# An Antibody Interface on Ribosomal Protein bL25

The binder covered a patch of β-strands and adjoining loops on the large ribosomal subunit protein bL25 of Blochmannia. The strands presented leucine, isoleucine and phenylalanine side chains beside a glutamate and a histidine, while a polar loop and the C-terminal tail bordered the patch. The binder was an antibody Fv.

Target sequence: MLIIKAILRTEIKKSITRKIRKNGGCPAVIYNKNKSPNINVQLSNKDLSHPENVHYFLKNNKVQILINNEFTITAKIQDVQYHPYKSNIIHIDFIHITTQSRS

Starting design: VH: QVQLQESGPGLVKPSQTLSLTCTVSAYSDSELIQDNWIRQHPGKGLEWIGYINNEGTTRYNPSLKSRVTISRDTSKNQFSLKLSSVTAADTAVYYCARTDDTGYLASWGQGTTLTVSS VL: DIQMTQSPSSLSASVGDRVTITCRASQNIYIFLAWYQQKPGKVPKPLIYSADSLHSGVPSRFSGSGSGTDFTLTISSLQPEDVATYFCHQYLSRPLTFGAGTKLELK

Backbone model:
Amino acid sequence: MLIIKAILRTEIKKSITRKIRKNGGCPAVIYNKNKSPNINVQLSNKDLSHPENVHYFLKNNKVQILINNEFTITAKIQDVQYHPYKSNIIHIDFIHITTQSRS
Amino acid sequence: QVQLQESGPGLVKPSQTLSLTCTVSAYSDSELIQDNWIRQHPGKGLEWIGYINNEGTTRYNPSLKSRVTISRDTSKNQFSLKLSSVTAADTAVYYCARTDDTGYLASWGQGTTLTVSS
Amino acid sequence: DIQMTQSPSSLSASVGDRVTITCRASQNIYIFLAWYQQKPGKVPKPLIYSADSLHSGVPSRFSGSGSGTDFTLTISSLQPEDVATYFCHQYLSRPLTFGAGTKLELK
């Protein structure tokens, strides 16, 4: 299972999102199925661009997200937005999976 | 479910180094995990001591950082706690616990009581 | 550090009662809160994670709610085996921190 590093962000304004992309980051949102607010993060394009990882960025694929280098959650990719002229990812939507898959 | 079991001496004298070992049922390279030490003082709540992850990275509670070393031996399926310069304030039940892909302390050992007494 | 404030510190209730225990975080922890049950002389056992998700094998009378800073554990109909101390625990940041506990007793 792919592990993606993420850093929490509290700023969601357009100017902050542009700055994140300019500095080599990728803004992303983790949605929860309950009524809690979305979790806003930024990812590293280095991790997203790695050749071994390209097959994991398909809708419904499961990933682990390591938040602030402190803990991991399991999430499913809901949507991936690509740059229109480049192969790089400019935004990702995740859904947090709260149910254990182990049986 | 991963199983964890603490072992240690039960009694340590003041100023010595406390040494505990936790034996785990499995290590996995397919998921990032954190193996934690937690303690519970008599009549008090729980205190996180620190962790070591399956890549060998450690993180310690700032309140204890100068005295704590956590290490692992994957060949023995073990990770260990050393706490130096102990005093009576370090008397507690010590637990090992694992954080898995759910993010919380999902699996706990049964605990071992450690008494610091002369 | 994120401080976890639990209330009440103790409570007494009768079998069949609805019991509510609260936990407040000193800053936003989103949904990264767990509840534990600890019986005397025993290890804490997980009840709830991600604020409202039941840990495997936990009876459905236990439920959790909340997000952000305010969280609630509810026992819909108290059973004799639910006599224990209950702890909340945040796992967003390190150091991991716990509430001081709520001791639940039968009347």

Numbering is sequential along each chain; binder residues carry the prefix VH or VL, and those without it belong to the target. All structures and outcomes came from computation rather than from experiment.

At the start, VL Y30, VL F32, VL Y91 and VL L92 together covered the nonpolar residues L8, I39, F71 and I73, and VH L32 lay against L66 and T72. VH Q34, VH R59 and VL R94 surrounded E70, while CDR-H3 reached the tail. Each variant was made from the best design so far, called the reference, and compared with it.

## CDR-H3 and the nonpolar patch

The mutation VH T102E put a longer, charged side chain in place of a CDR-H3 threonine that had rested against Q100. The variant scored above the starting design and became the reference. The glutamate only grazed the target, around T72, T74 and H96, but VH D101 gained a backbone hydrogen bond with T72, and VL Y49 moved its hydrogen bond from the backbone of T98 to that of T99. The benefit may have come from this resettling of neighbours more than from the charge.

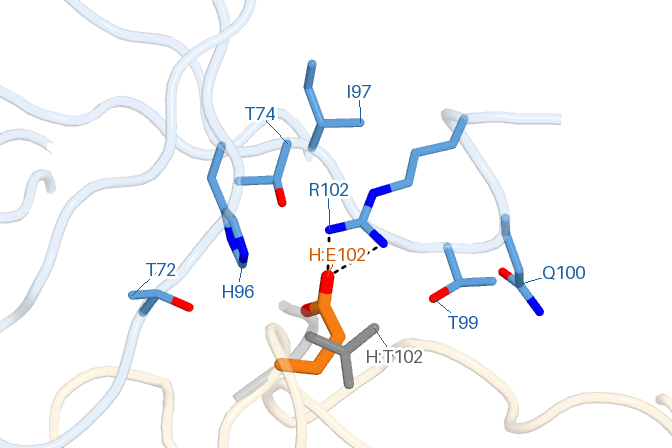
VH T102E is shown with the old side chain in gray, the new one in orange and target residues, including T72, H96 and Q100, in blue. In every panel, a dashed line is a polar contact in that particular model; a bond that most other predictions lack is treated as absent in the text.

In CDR-L1, VL F32L exchanged an aromatic ring that lay against I39, F71 and I73 for a smaller aliphatic group. Predicted binding was much weaker, and the phenylalanine stayed. The variant could not be placed reliably on the target, so its contacts were unknown. Since leucine is also hydrophobic, the size and flat shape of the ring probably mattered.

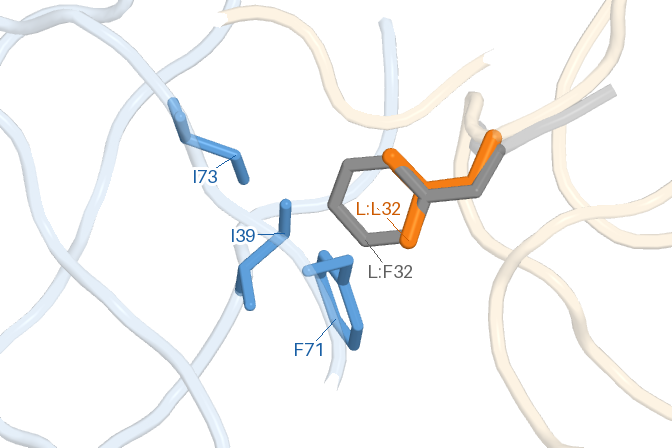
VL F32L is shown beside target residues I39, F71 and I73.

## Around the strand from E70 to T74

VH Y51D and VH R59D together introduced two carboxylates into CDR-H2, where the tyrosine had brushed E70 and the arginine had formed a salt bridge with it. The pair ranked far worse than the reference and was discarded. No dependable model of the complex emerged. Repulsion from E70 was a plausible cause, although the effects of the two mutations could not be separated.

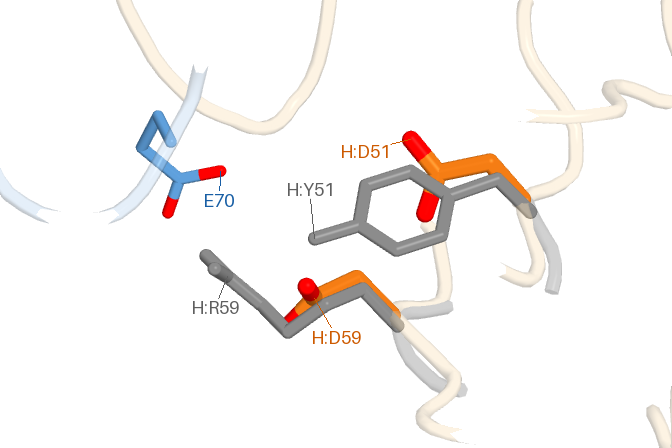
VH Y51D and VH R59D appear near target E70, with the variant laid onto the reference pose.

VH D101E lengthened by one methylene a CDR-H3 aspartate that had made a backbone hydrogen bond with T72 and a salt bridge with R102. The result was a large predicted loss, and the reference stood. The binding geometry was too uncertain to read. Because the charge was unchanged, the longer, more flexible side chain may have fitted poorly so close to the strand.

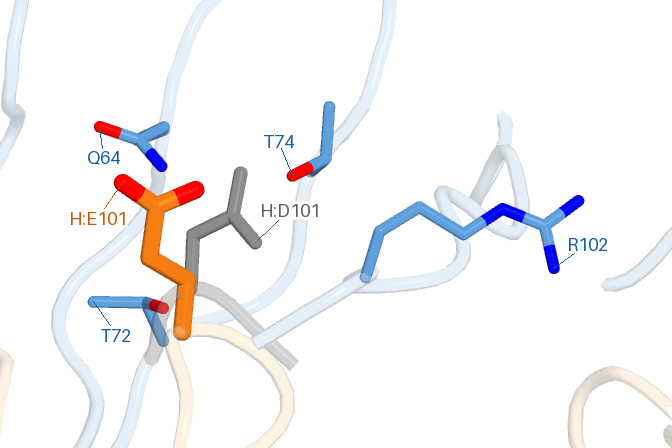
VH D101E is shown with target residues Q64, T72, T74 and R102.

At the same position, VH D101P replaced the partner of T72 and R102 with an uncharged ring that restricts the backbone. This variant scored about level with the reference and was not adopted. The salt bridge disappeared, but the proline backbone still hydrogen-bonded to T72. Elsewhere, contacts with E70 increased while packing against I3 and T98 was lost. Taken with the glutamate result, this suggested that compactness and backbone contact mattered more here than charge.

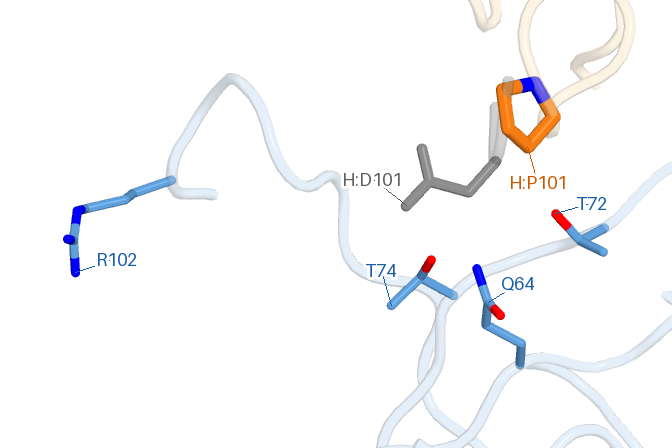
VH D101P is shown with target residues Q64, T72, T74 and R102.

Another variant combined VH Q34E in CDR-H1 with VL L54K in CDR-L2. The glutamine had hydrogen-bonded to the backbone of E70, and the leucine had used its own backbone to bond with Q100. The combination was predicted to impair binding severely and was dropped, having given no trustworthy structure. Glutamate lacks the amide donor of glutamine and would bring negative charge near E70, but the lysine could also have contributed.

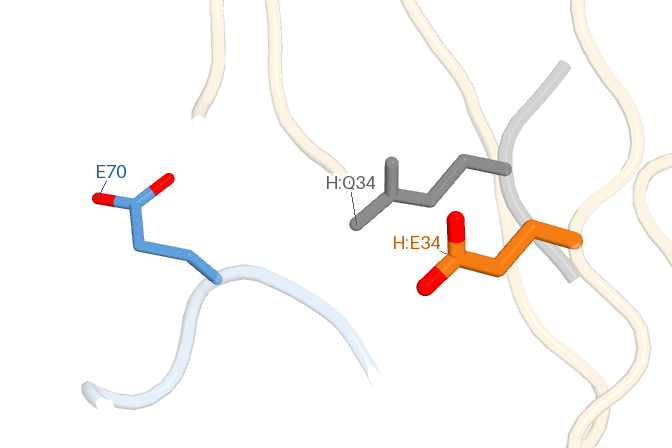
VH Q34E is shown beside target E70.

VH Y51L changed only the CDR-H2 tyrosine that lightly touched E70. It scored far below the reference, so the tyrosine was retained. The position of the variant on the target was unresolved, and so slight an original contact did not explain the loss. The ring may have supported neighbouring binder loops, a role that aspartate in the earlier pair would also have failed to fill.

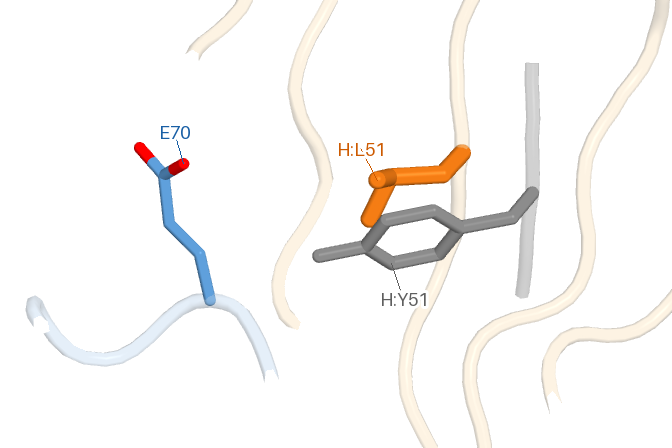
VH Y51L is shown beside target E70.

VH E102P placed proline in CDR-H3 where the glutamate had skimmed F71, T72, T74, H96, I97 and T99. Predicted binding was weaker, and the glutamate remained. Proline kept only faint contact with F71 and T72. Although VH Y104 gained a hydrogen bond to S101, VH D101 lost its bond to T72, VL Y91 its packing on F71, and VL S53 its contact with T98. The constraint tolerated one position earlier probably distorted the loop here.

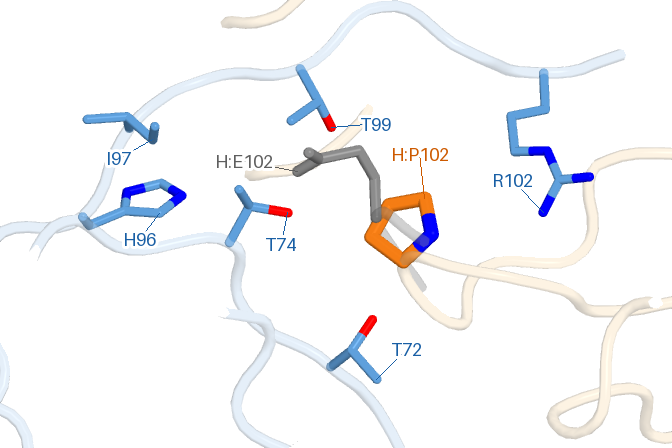
VH E102P is shown among target residues including T72, T74, H96 and T99.

## The VL residues over I39 and F71

VL F32V substituted a short, β-branched side chain for the ring spanning I39, F71 and I73. The variant ranked far worse and was set aside. It yielded no reliable bound arrangement, but valine, like leucine, probably could not cover the same breadth of nonpolar surface.

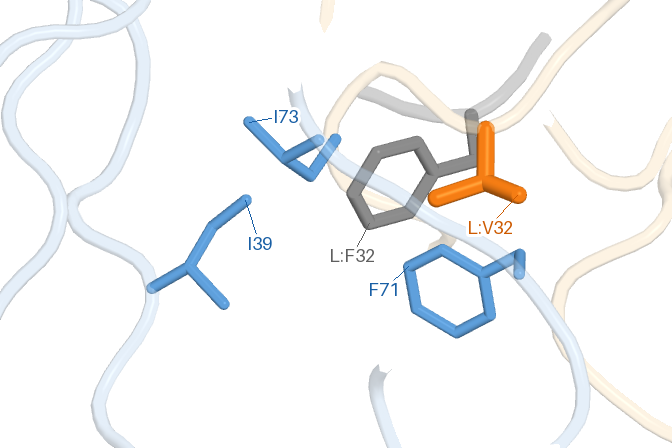
VL F32V is shown with target residues I39, F71 and I73.

VL F32P was paired with VL Y91F, which removed the hydroxyl from a CDR-L3 tyrosine. Both original rings had touched F71, and VL F32 had also met I39 and I73. A large predicted loss followed, and neither mutation was kept. New contacts could not be assigned. Losing the ring at VL position 32 might have been sufficient, given the single mutations there, so the value of the hydroxyl remained unknown.

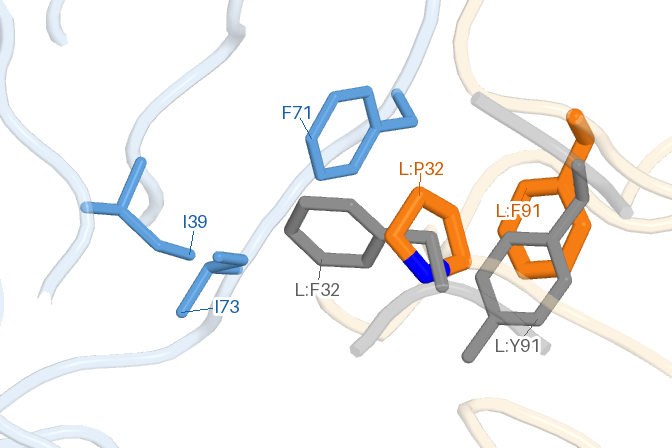
VL F32P and VL Y91F are shown with target residues I39, F71 and I73.

VL F32S and VL R94N brought smaller polar side chains to two sites. The phenylalanine had covered the nonpolar patch, while the CDR-L3 arginine had lain along E70 and formed a salt bridge with it. This variant scored far below the reference and was rejected. Its placement was uncertain, but serine would be expected to leave the patch poorly covered, and asparagine could not supply a positive charge. Either or both might have been responsible.

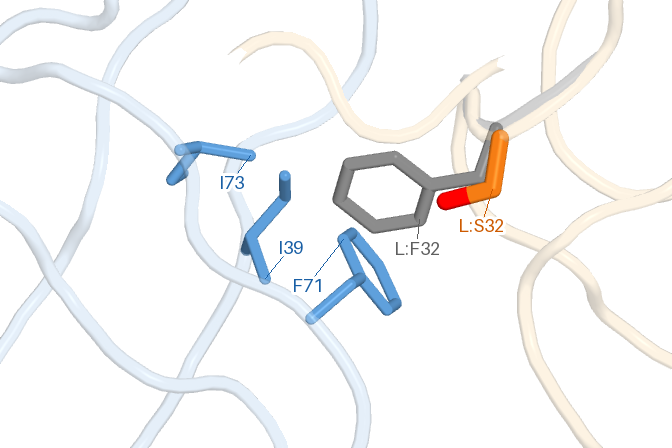
VL F32S appears near target I39, F71 and I73, with the variant laid onto the reference pose.

## CDR-H1 and CDR-L1

VH S30L enlarged a CDR-H1 serine that had made no consistent contact with the target. The mutation was predicted to improve binding and joined VH T102E in the reference. The leucine merely brushed Q64. Further away, VH E102 packed against I73 as VL F32 left it, VL I31 met I39, and VL R94 bonded to the backbone of E70, while VH D101 lost its bond to T72. The gain may therefore have reflected small adjustments across the interface.

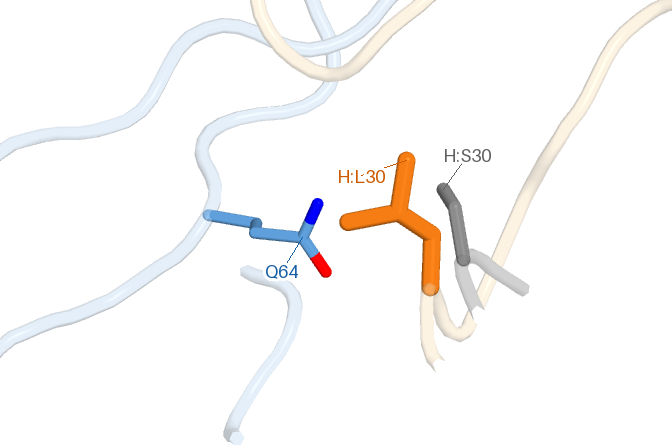
VH S30L is shown beside target Q64.

VL I31H in CDR-L1 and VL L92F in CDR-L3 put rings in place of aliphatic side chains that had touched I39 and F71, respectively. Predicted binding was far weaker, and both original residues stayed. No convincing complex was obtained. Crowding at the nonpolar patch was one possible explanation, though it could not be assigned to either mutation alone.

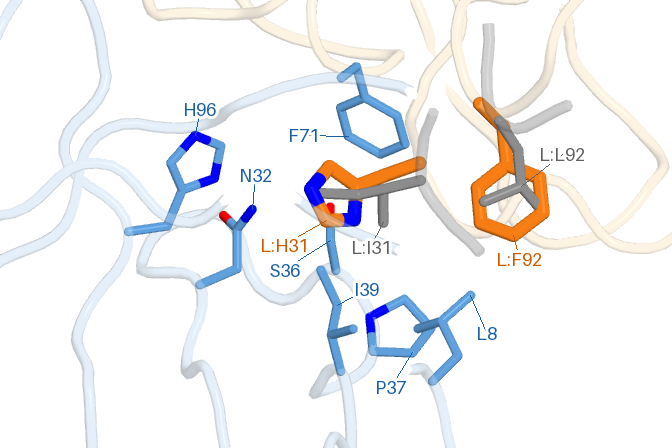
VL I31H and VL L92F are shown with target residues including L8, P37, I39 and F71.

VH L30V shortened the CDR-H1 leucine that just reached Q64. The ranking was essentially unchanged, and leucine was carried forward. Valine made the same glancing contact, which suggested that this peripheral site did not distinguish between the two aliphatic shapes.

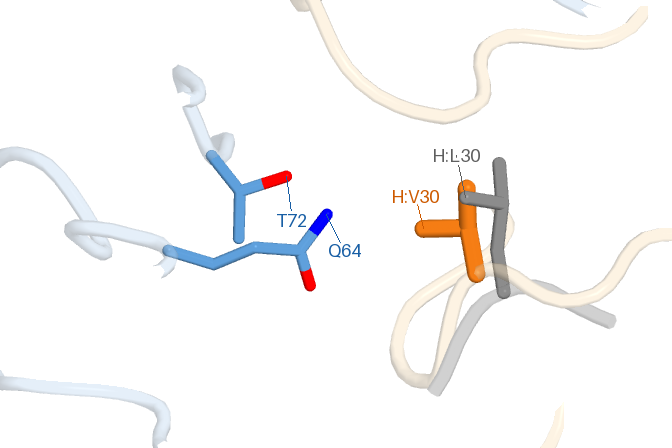
VH L30V is shown with target residues Q64 and T72.

VL I31F introduced a bulkier, aromatic residue where the CDR-L1 isoleucine had rested on I39. It ranked far worse than the reference and was not retained. The ring contacted N32 and H96 as well as I39, yet VH E102 lost its packing on I73 and its hydrogen bond to the backbone of T74. Extra bulk may have disturbed the seating of CDR-H3, illustrating how added local contact can carry a cost elsewhere.

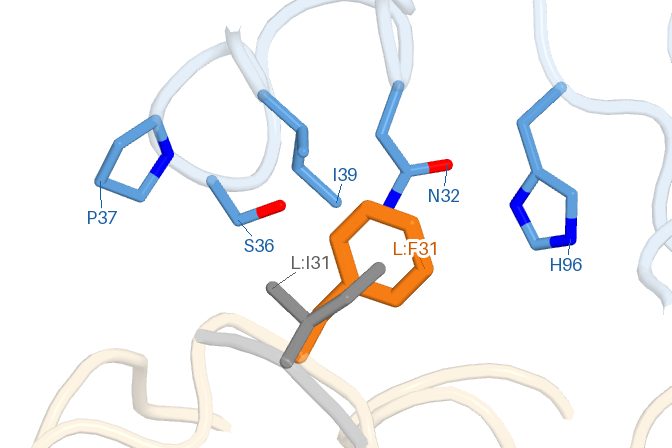
VL I31F is shown with target residues N32, S36, P37, I39 and H96.

## Around S36 and H96

In CDR-L2, VL D52E extended an aspartate that had both touched and hydrogen-bonded to N34. There was no clear predicted gain or loss, so the aspartate stayed. Glutamate still lay against N34 but bonded instead to the side chain and backbone of S36. One set of polar interactions apparently substituted for another along this loop.

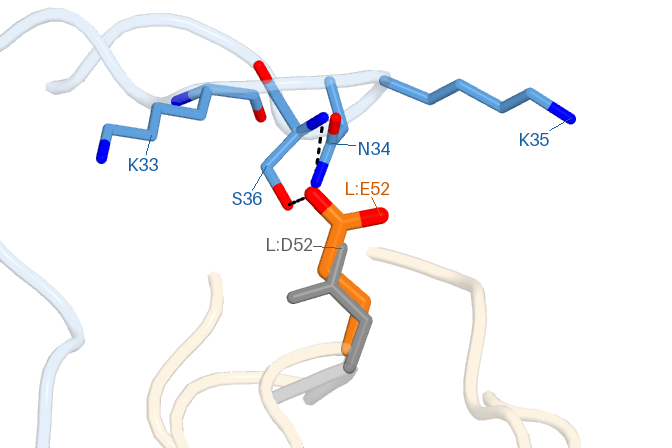
VL D52E is shown with target residues K33, N34, K35 and S36.

VH E102S in CDR-H3 was combined with VL S50I in CDR-L2. In the reference, the glutamate had packed against I73 and hydrogen-bonded to H96 and the backbone of T74, whereas the VL serine had scarcely reached H96 and T98. The variant scored above the reference and replaced it. VH S102 kept a hydrogen bond to H96, and VL I50 packed against N32 and H96 while its backbone bonded to S36. The binder also shifted, bringing VH L30 and VH E31 against Q64 and VH D101 against T98. A smaller polar residue and a larger nonpolar one may together have fitted better around H96, but neither was tested alone.

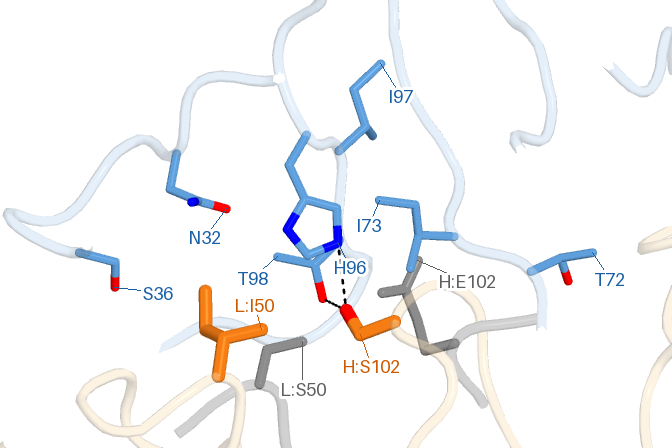
VH E102S and VL S50I are shown with target residues including N32, S36, I73 and H96.

## The interface as a whole

The best design carried VH S30L, VH T102S (by way of glutamate) and VL S50I. It ranked far better than the starting design, and its interface was modelled with confidence.

Final design: VH: QVQLQESGPGLVKPSQTLSLTCTVSAYSDLELIQDNWIRQHPGKGLEWIGYINNEGTTRYNPSLKSRVTISRDTSKNQFSLKLSSVTAADTAVYYCARTDDSGYLASWGQGTTLTVSS VL: DIQMTQSPSSLSASVGDRVTITCRASQNIYIFLAWYQQKPGKVPKPLIYIADSLHSGVPSRFSGSGSGTDFTLTISSLQPEDVATYFCHQYLSRPLTFGAGTKLELK

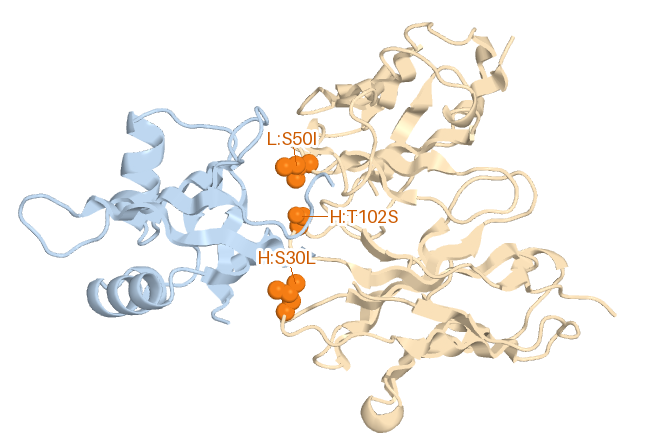
The final complex is shown with the target in pale blue, the binder in pale orange and the side chains that differ from the start as orange spheres.

The predictions favored a closely fitted nonpolar centre, with phenylalanine at VL position 32 over L8, I39 and F71, and isoleucine at VL position 31 against P37 and I39. Every variant that shrank the former or put a ring at the latter scored far lower. Around E70, they favored retaining the amide of VH Q34, the ring of VH Y51 and the positive charges of VH R59 and VL R94, although only the tyrosine was tested alone.

In CDR-H3, the preference was for a compact residue at VH position 101, with aspartate or proline preserving backbone contact to the strand. H96 was best served by a hydrogen-bonding serine at VH position 102 together with isoleucine at VL position 50. The rim was more permissive, accepting leucine or valine at VH position 30 and either acidic residue at VL position 52. Besides reshaping the nonpolar centre, the changes to avoid on these predictions were glutamate at VH position 101, proline at VH position 102 and, probably, new negative charge beside E70.